# Mutating a minibinder against acyl-ACP thioesterase

The surface this binder covers on a bacterial acyl-ACP thioesterase is a patchwork of strands and loops, where lysines and arginines lie among methionines, prolines and aromatic rings.

Target sequence: MYTFDSRVRYSEVGEDARITVNAIIDYMQDCTNFQSEDLGVGLEYHKKKQLMWVLNSWQIVIEKYPAMGEEITVGTQAYGFEKMFGYRNFLITDSSGECVAKANSIWVLMDLKKNRPMIVTPEIGDVYGVHDPLEMDYAPRKIKLPESGEKQDGFLVKEYHLDTNHHVNNRQYVQMATEYLPHMESEIKELRAEYRKQAVLGDKIIPVVYTVNSKEIVVALDGEDQKPFAVVQFFLR

Starting binder: MTRRERIKAYLSRLIDAVWARTMALLDKTSPEDSAAYARLMEVFDGLFDLRDVIKTADLDETERKIAALERRL

Predicted structure:
């Protein structure tokens, strides 16, 4: 497993002085980027090859929320490749080696010239190495929308939502969705995200909130065509 | 082999076949080829999702969904 050490920073905590879910996501994404750079298949490699790994889905199980200043170790490993898909786990542990969070992620390899998915060849996949998947209850890639939801007021995509590729950063969809959780009594035990299409500057996002029960909420971040850019599912403590 | 194992194996073979047809169109840009590519990708995605849940799926419903996806080929 590729790892790096950090400690929870002031900019990574919420009002309770504990790490936020978005900071956990950022740590996991940074870990993948660090591994790719160290393997020589980082940003410059992808630019030359005109390839891109696009995140399709998250499943993140969170056992505890470290406080500001606590030391953590962030790890990642690929566990398989099939057709256009790459499969990758993440693990965050505290200084005692206890689990903070585990994740599964599914990625699609994109050919940027053709703007289409492509096969993950051995030349591409073998560089990462393949490890056995972490023990966790793996959910399906797709999130099934419940029967009925409540439309919310729409909002426009602004420049601060965008990444360097002029699309809404995938972490922003999770941030947007968390706005619809009850505050103060809610702690996310598990989240799932499914990214279906990319939003750009000026797109209108119309959230639809599905309250399955007091512990399960699904947020679909719909476009004007009533089809989601992303779907985020939360399981609360 | 159990019924579930046979259906999973059939799904894997069908996924491979649909993927191969889809990849044969990867460089094709005509309107007809682009429409075929999009349809095959939707069928591939549906079959992949059926295999993804096969451990706990209702098998009669799964077979009906497979047949529906095959009709789109």
């Amino acid at each position: 497993m590729y790892t790096f050490d950090s400690r929870v920073r002031y900019s990574e905590v919420g009002e309770d002085a504990r790490i936020t879910v978005n900071a956990i996501i950022d740590y996991m994404q940074d870990c993948t980027n660090f591994q790719s750079e160290d393997l020589g298949v980082g940003l410059e490699y992808h630019k030359k090859k005109q390839l891109m790994w696009v995140l399709n889905s998250w499943q993140i199980v969170i056992e505890k929320y470290p406080a500001m200043g606590e030391e953590i170790t962030v790890g990642t490993q690929a566990y398989g490749f099939e057709k256009m898909f790459g499969y990758r786990n993440f693990l965050i542990t505290d200084s005692s080696g206890e689990c903070v969070a585990k994740a599964n992620s599914i990625w699609v390899l994109m050919d940027l010239k053709k703007n289409r998915p492509m096969i993950v060849t051995p030349e591409i996949g073998d560089v990462y190495g393949v490890h056995d998947p972490l023990e966790m209850d793996y959910a399906p890639r797709k999130i099934k929308l419940p029967e009925s939801g409540e439309k919310q007021d729409g909002f426009l995509v602004k420049e601060y939502h965008l990444d360097t590729n002029h699309h809404v950063n995938n972490r922003q969809y999770v941030q947007m969705a968390t706005e619809y959780l009850p505050h103060m009594e809610s702690e996310i035990k598990e989240l799932r995200a499914e990214y279906r299409k990319q939003a750009v500057l000026g797109d209108k996002i119309i959230p639809v909130v599905y309250t399955v029960n007091s512990k399960e909420i699904v947020v679909a971040l719909d476009g004007e065509d009533q089809k989601p850019f992303a779907v985020v599912q939360f399981f609360l403590r | 082999m159990t019924r579930r194992e046979r259906i999973k194996a059939y799904l894997s073979r069908l996924i491979d076949a649909v993927w191969a047809r889809t990849m044969a169109l990867l460089d094709k840009t005509s309107p007809e080829d682009s429409a075929a590519y999009a349809r095959l990708m939707e069928v591939f995605d549906g079959l992949f999702d059926l295999r993804d849940v096969i451990k706990t799926a209702d098998l009669d419903e799964t077979e009906r969904k497979i047949a529906a996806l095959e009709r789109r080929l």

The 73-residue minibinder meets this surface with two helices and their connecting loop. The first helix sets Trp19 against the target's Lys83, Met84 and Ile119. The second lays Phe44 and Phe48 on target Phe85 and pairs Asp45 and Asp49 with target Arg141 and Lys142.

All structures and binding effects described here are computed, not measured. Each variant is built from the best design so far, called the reference, and compared with it. Mutations always refer to the binder.

## D16S, L26V, F48P and R51Q

Combining D16S, L26V, F48P and R51Q gives a large predicted loss. In the reference, Asp16 and Arg51 form salt bridges with target Lys83 and Glu82, while Leu26 and Phe48 supply packing. The variant cannot be placed reliably, so its contacts are unknown. Removing those charges and putting proline inside a helix could both hurt. The starting design remains the reference.

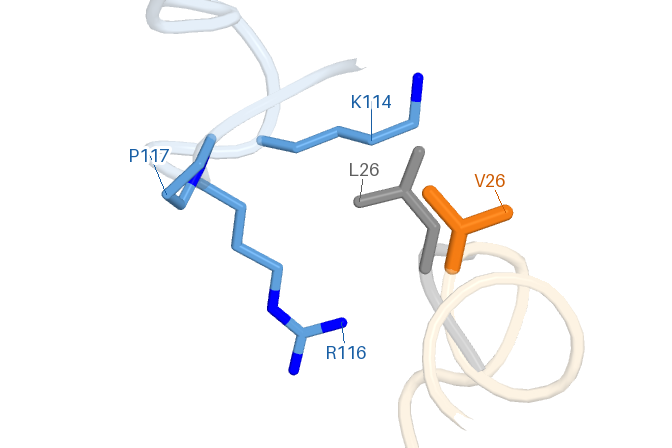
L26V near target Lys114, Arg116 and Pro117, with the variant overlaid on the earlier pose, the old side chain gray, the new one orange and target residues blue. Only one of the repeated predictions is pictured each time, with dashes for its possible hydrogen bonds; a bond that most other predictions lack is treated as absent in the text.

## L26Y

With L26Y alone, predicted affinity rises sharply. Leu26, at the end of the first helix, rests against target Lys114 and Arg116. Tyrosine keeps the Lys114 contact and a backbone hydrogen bond to Arg116, while reaching target Met118 and Asp111 and hydrogen bonding to the latter. The larger ring probably covers this patch more fully. This variant becomes the reference.

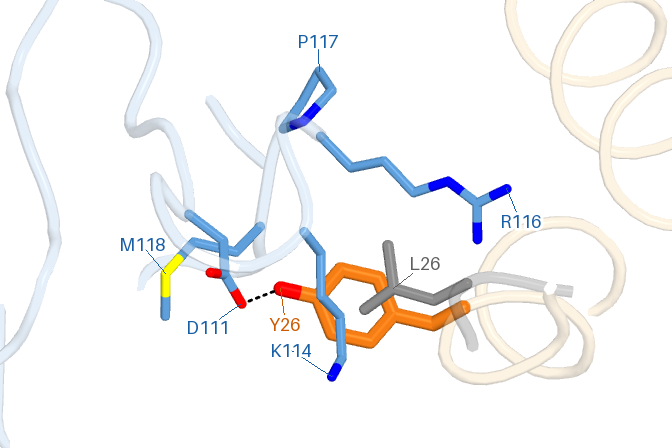
L26Y among target Asp111, Lys114, Arg116 and Met118.

## V53I

V53I leaves the ranking essentially unchanged. Valine and isoleucine both lean on target Pro140 from the second helix, and the extra carbon finds no new partner. The reference keeps valine.

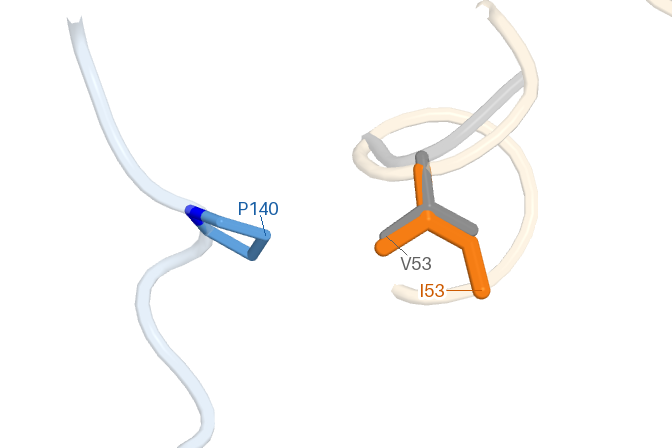
V53I beside target Pro140.

## T22I

The T22I variant comes out about level with the reference and is set aside. Neither residue at this first-helix position holds a contact with the target. Elsewhere, binder Ser34 loses its hydrogen bond to target Arg116, and binder Tyr37 and Met41 let go of target Pro117, at no evident net cost.

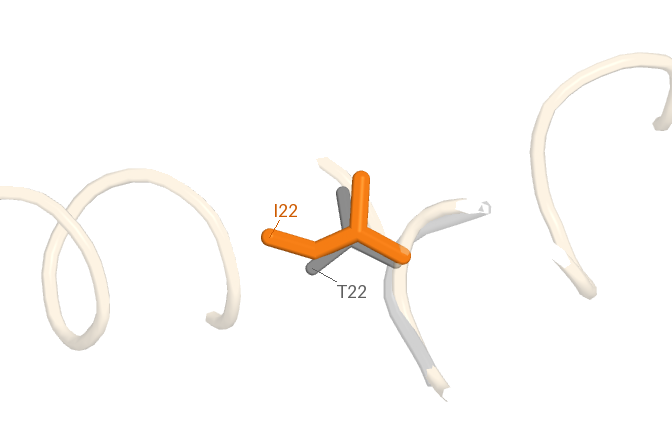
T22I, with no target residue near enough to draw.

## T22I, S34D, L47V and V53I

Together, T22I, S34D, L47V and V53I come out ahead in the prediction. On the second helix, Asp34 turns serine's hydrogen bond with target Arg116 into a salt bridge. Positions 22 and 47 have no lasting target contact, and Ile53 stays on target Pro140. Binder Lys28 loses its backbone bond to Arg116, and the Tyr37 and Met41 contacts with target Pro117 go too.

The new charge pair is the likeliest explanation, since T22I and V53I are each neutral alone, but no variant separates it from L47V or a combined effect. All four mutations carry forward.

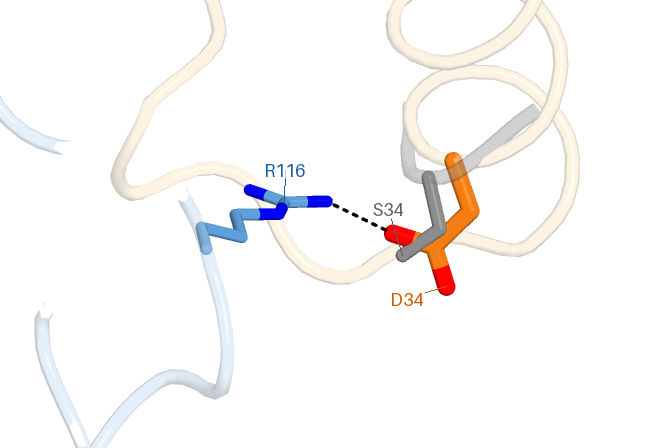
S34D next to target Arg116.

## D52R

D52R ranks far lower. Asp52, on the second helix, sits against target Pro140 and hydrogen bonds to the backbone of Arg141. Arginine gives up both for contacts with target Tyr79, Tyr87 and Ile106, and binder Tyr26 loses its packing against target Asp111. The new contacts apparently cannot replace the old, and a positive charge may be unwelcome near Arg141. Asp52 stays.

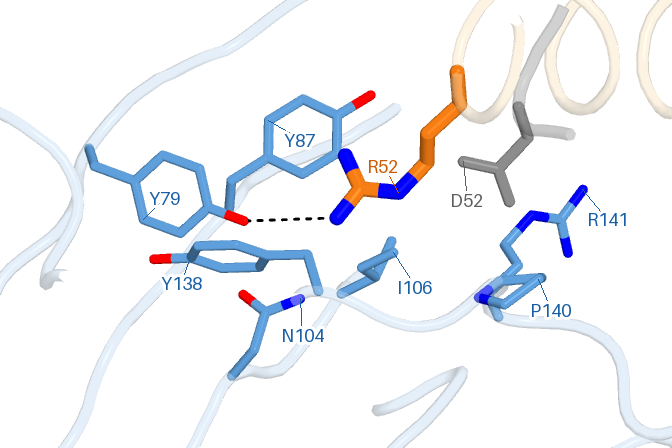
D52R with target Tyr79, Tyr87, Ile106, Pro140 and Arg141.

## W19F, Y37W, M41Q and R51G

Predicted affinity falls steeply with W19F, Y37W, M41Q and R51G. In the reference, Trp19 and Met41 both touch target Met84, Tyr37 lies against target Arg116, and Arg51 pairs with target Glu82. No dependable bound structure emerges for the variant, which is dropped. Reduced nonpolar packing, a missing salt bridge and a helix-loosening glycine are all plausible causes.

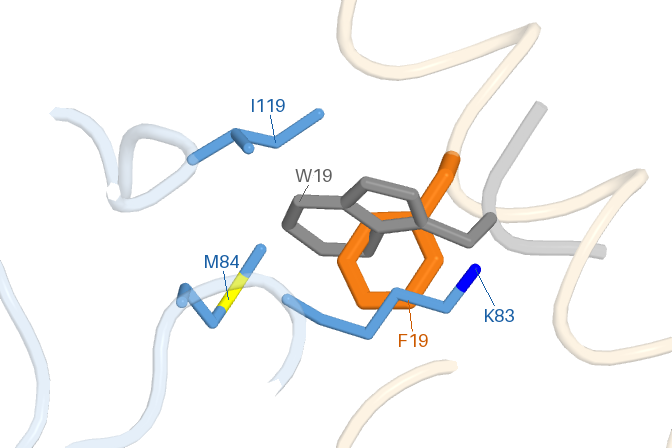
W19F near target Lys83, Met84 and Ile119.

## R13E

R13E makes little difference to the prediction. An added acid might seem to suit a surface rich in positive charge, but neither arginine nor glutamate at this first-helix position engages the target consistently. The reference is unchanged.

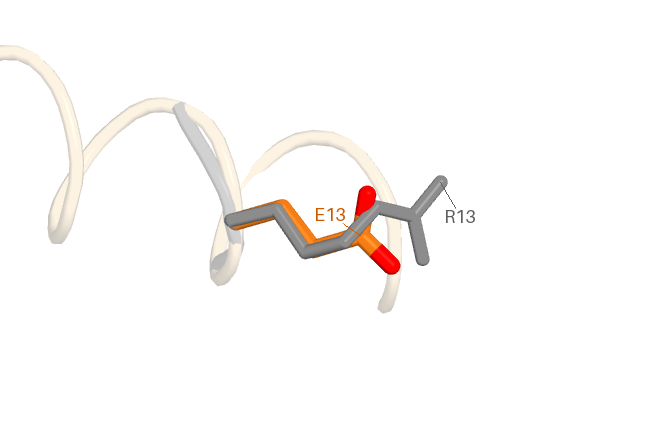
R13E, with no target residue within drawing range.

## D52L

D52L is predicted to diminish binding. Leucine packs against target Arg141 but gives up aspartate's Pro140 contact, and its side chain cannot hydrogen bond to the Arg141 backbone. Binder Met41, Asp45 and Phe48 pick up contacts, while Tyr26 again loses packing with target Asp111. Since an uncharged replacement also ranks lower, repulsion is unlikely to be the whole story here. The reference retains aspartate.

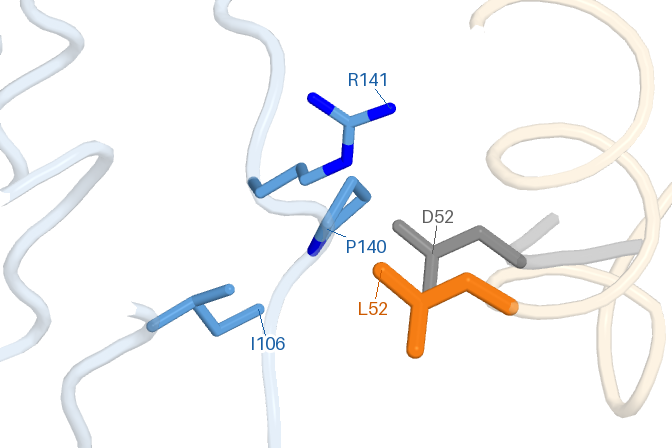
D52L beside target Ile106, Pro140 and Arg141.

## A17V, W19F, L25A and D52E

The variant carrying A17V, W19F, L25A and D52E comes out far behind in the prediction, and the binder shifts on the target. Phe19 keeps tryptophan's partners, and position 17 still has none. Ala25 loses the backbone hydrogen bond to target Arg116, and Glu52 holds neither of aspartate's contacts despite sharing its charge. Side-chain length may therefore matter at 52, though the loss cannot be assigned to one mutation. None is kept.

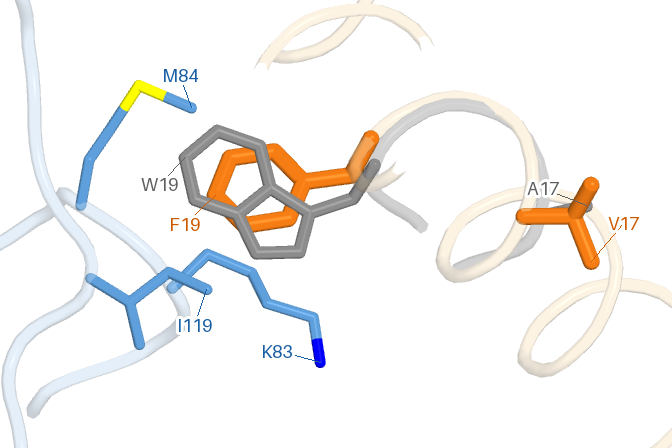
W19F and A17V, with target Lys83, Met84 and Ile119.

## Y26F

Y26F ranks about even with the reference. Phenylalanine lacks the hydroxyl that bonds to target Asp111 and no longer packs against Arg116, but it still touches Asp111, Lys114 and Met118. Binder Trp19, Lys28 and Met41 gain contacts, which may compensate. The result suggests that the predicted gain from L26Y owes more to the ring than to the hydroxyl. Tyrosine stays.

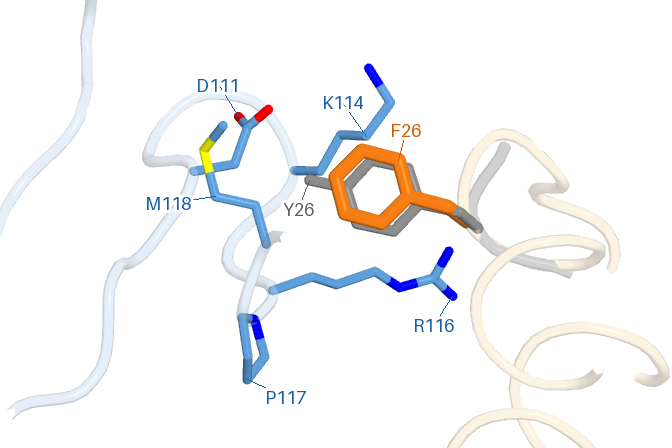
Y26F among target Asp111, Lys114, Arg116 and Met118.

## D45N

Predicted affinity holds roughly steady with D45N. Salt bridges from this second-helix position to target Arg141 and Lys142 give way to a hydrogen bond with Arg141, while binder Phe48 trades target Glu82 for Arg141. Binder Asp49 pairs with the same basic residues, which may make the charge at 45 dispensable. The mutation is not adopted.

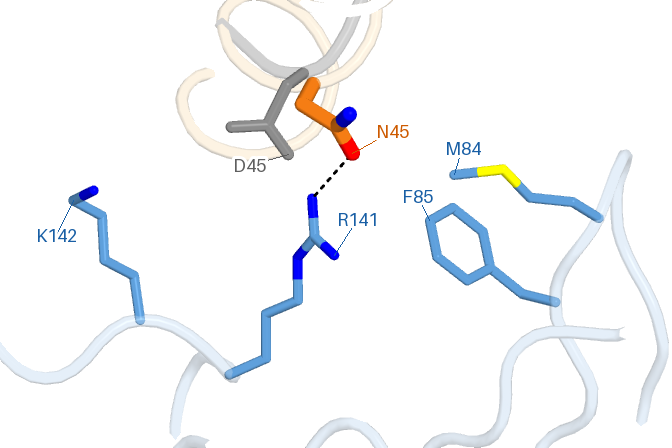
D45N near target Met84, Phe85, Arg141 and Lys142.

## V47I

V47I brings neither a predicted gain nor a loss. It swaps similar branched side chains on the second helix, and neither makes sustained contact with the target. Val47 remains.

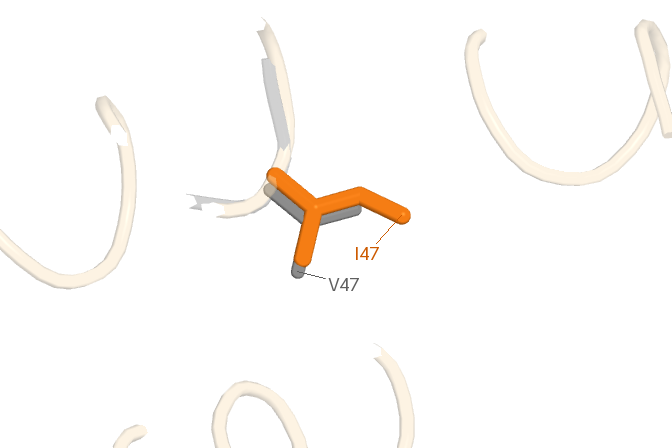
V47I, with no target residue close enough to appear.

## M23Q

M23Q is predicted to boost binding. Met23, on the first helix, has no stable target contact, and glutamine only grazes target Ile119. So slight a contact does not explain the result. The variant becomes the reference.

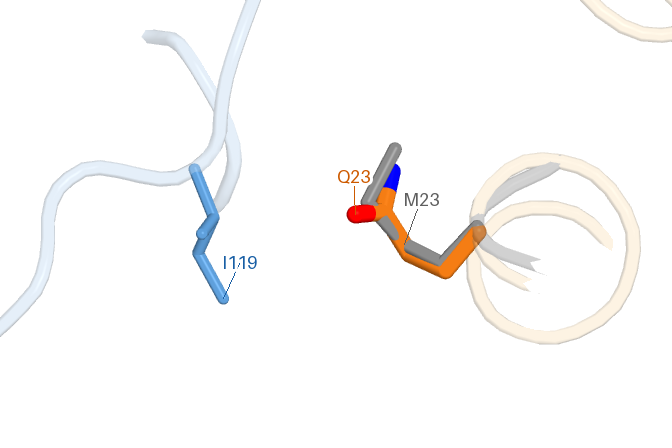
M23Q beside target Ile119.

## Q23W, D27E, M41W and F44M

A large predicted loss follows from Q23W, D27E, M41W and F44M. In the reference, Gln23 brushes target Ile119, the loop residue Asp27 pairs with target Lys114, and Met41 and Phe44 cover the area around target Met84. The variant's placement is too uncertain to read contacts from. Two bulky tryptophans might crowd the interface, and methionine lacks phenylalanine's flat ring, but the cause is unresolved. The reference stands.

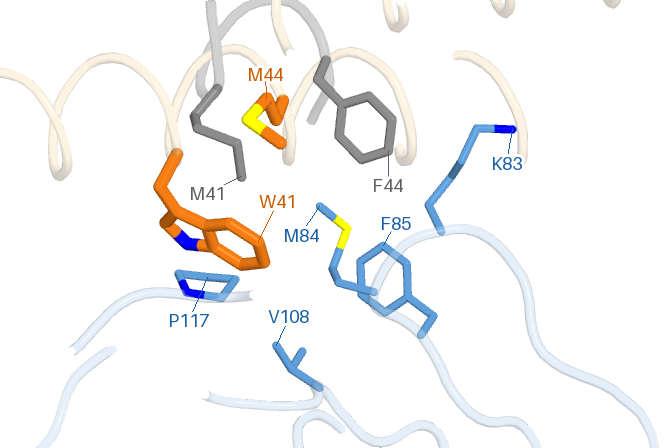
M41W and F44M near target Lys83, Met84, Phe85, Val108 and Pro117.

## D27L, Y37I, F48L and I53V

With D27L, Y37I, F48L and I53V, the design ranks much lower. Leu27 cannot form the salt bridge to target Lys114, Ile37 hardly reaches target Arg116, and Leu48 keeps target Phe85 but loses Glu82. Binder Leu25 also loses its backbone bond to Arg116, and Tyr26 parts from target Asp111. Val53 still meets target Pro140, and the opposite swap is neutral alone, so the other three mutations are the likelier causes. The variant is discarded.

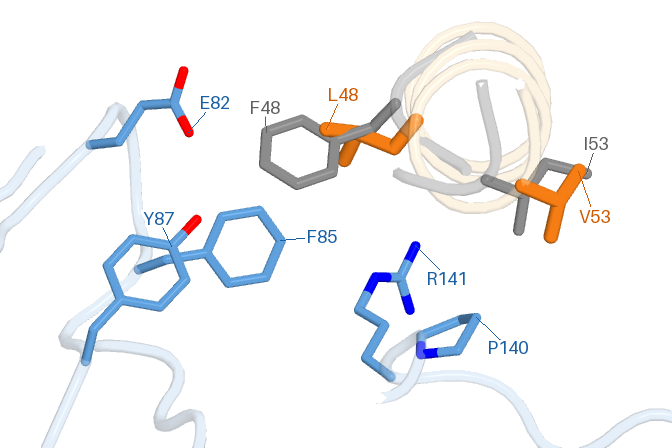
F48L and I53V with target Glu82, Phe85, Tyr87, Pro140 and Arg141.

## The resulting design

The best design is the M23Q variant, which carries T22I, M23Q, L26Y, S34D, L47V and V53I. It ranks far higher than the starting binder, and its interface is predicted with confidence.

Final binder: MTRRERIKAYLSRLIDAVWARIQALYDKTSPEDDAAYARLMEVFDGVFDLRDIIKTADLDETERKIAALERRL

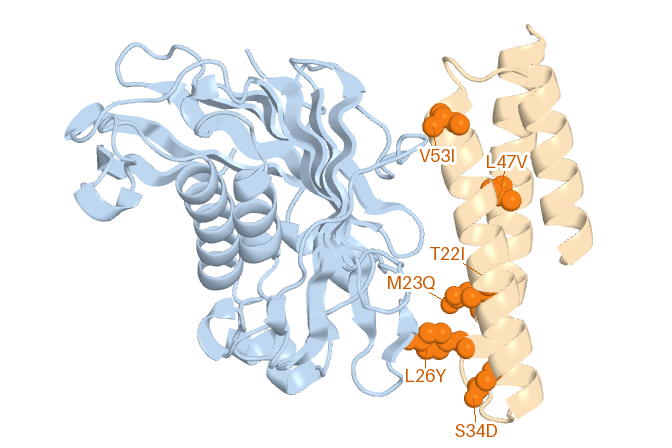
The final complex, with the target pale blue, the binder pale orange and side chains that differ from the start as orange spheres.

## What this target wants from a binder

The predictions favor an aromatic ring at binder position 26, against target Asp111, Lys114 and Met118, with tyrosine and phenylalanine serving about equally. They also favor aspartate at 52, where a short hydrogen-bond acceptor can rest on target Pro140 and reach the Arg141 backbone. Single mutations support both preferences, as well as glutamine over methionine at 23, whose reason remains unclear.

In the modelled interface, binder Trp19, Met41, Phe44 and Phe48 provide large nonpolar side chains around target Met84 and Phe85, and Tyr37 lies against target Arg116. Acids at binder positions 16, 27, 34 and 49 meet the target's lysines and arginines, while binder Arg51 pairs with target Glu82. Evidence for these comes only from contacts and combined mutations, so their individual importance is less certain. Position 45 tolerates asparagine, and the single swaps at 13, 22, 47 and 53 change little.

The predictions argue against arginine or leucine at 52. More tentatively, they disfavor proline or glycine within the second helix, and replacing several packing residues and charge pairs at once.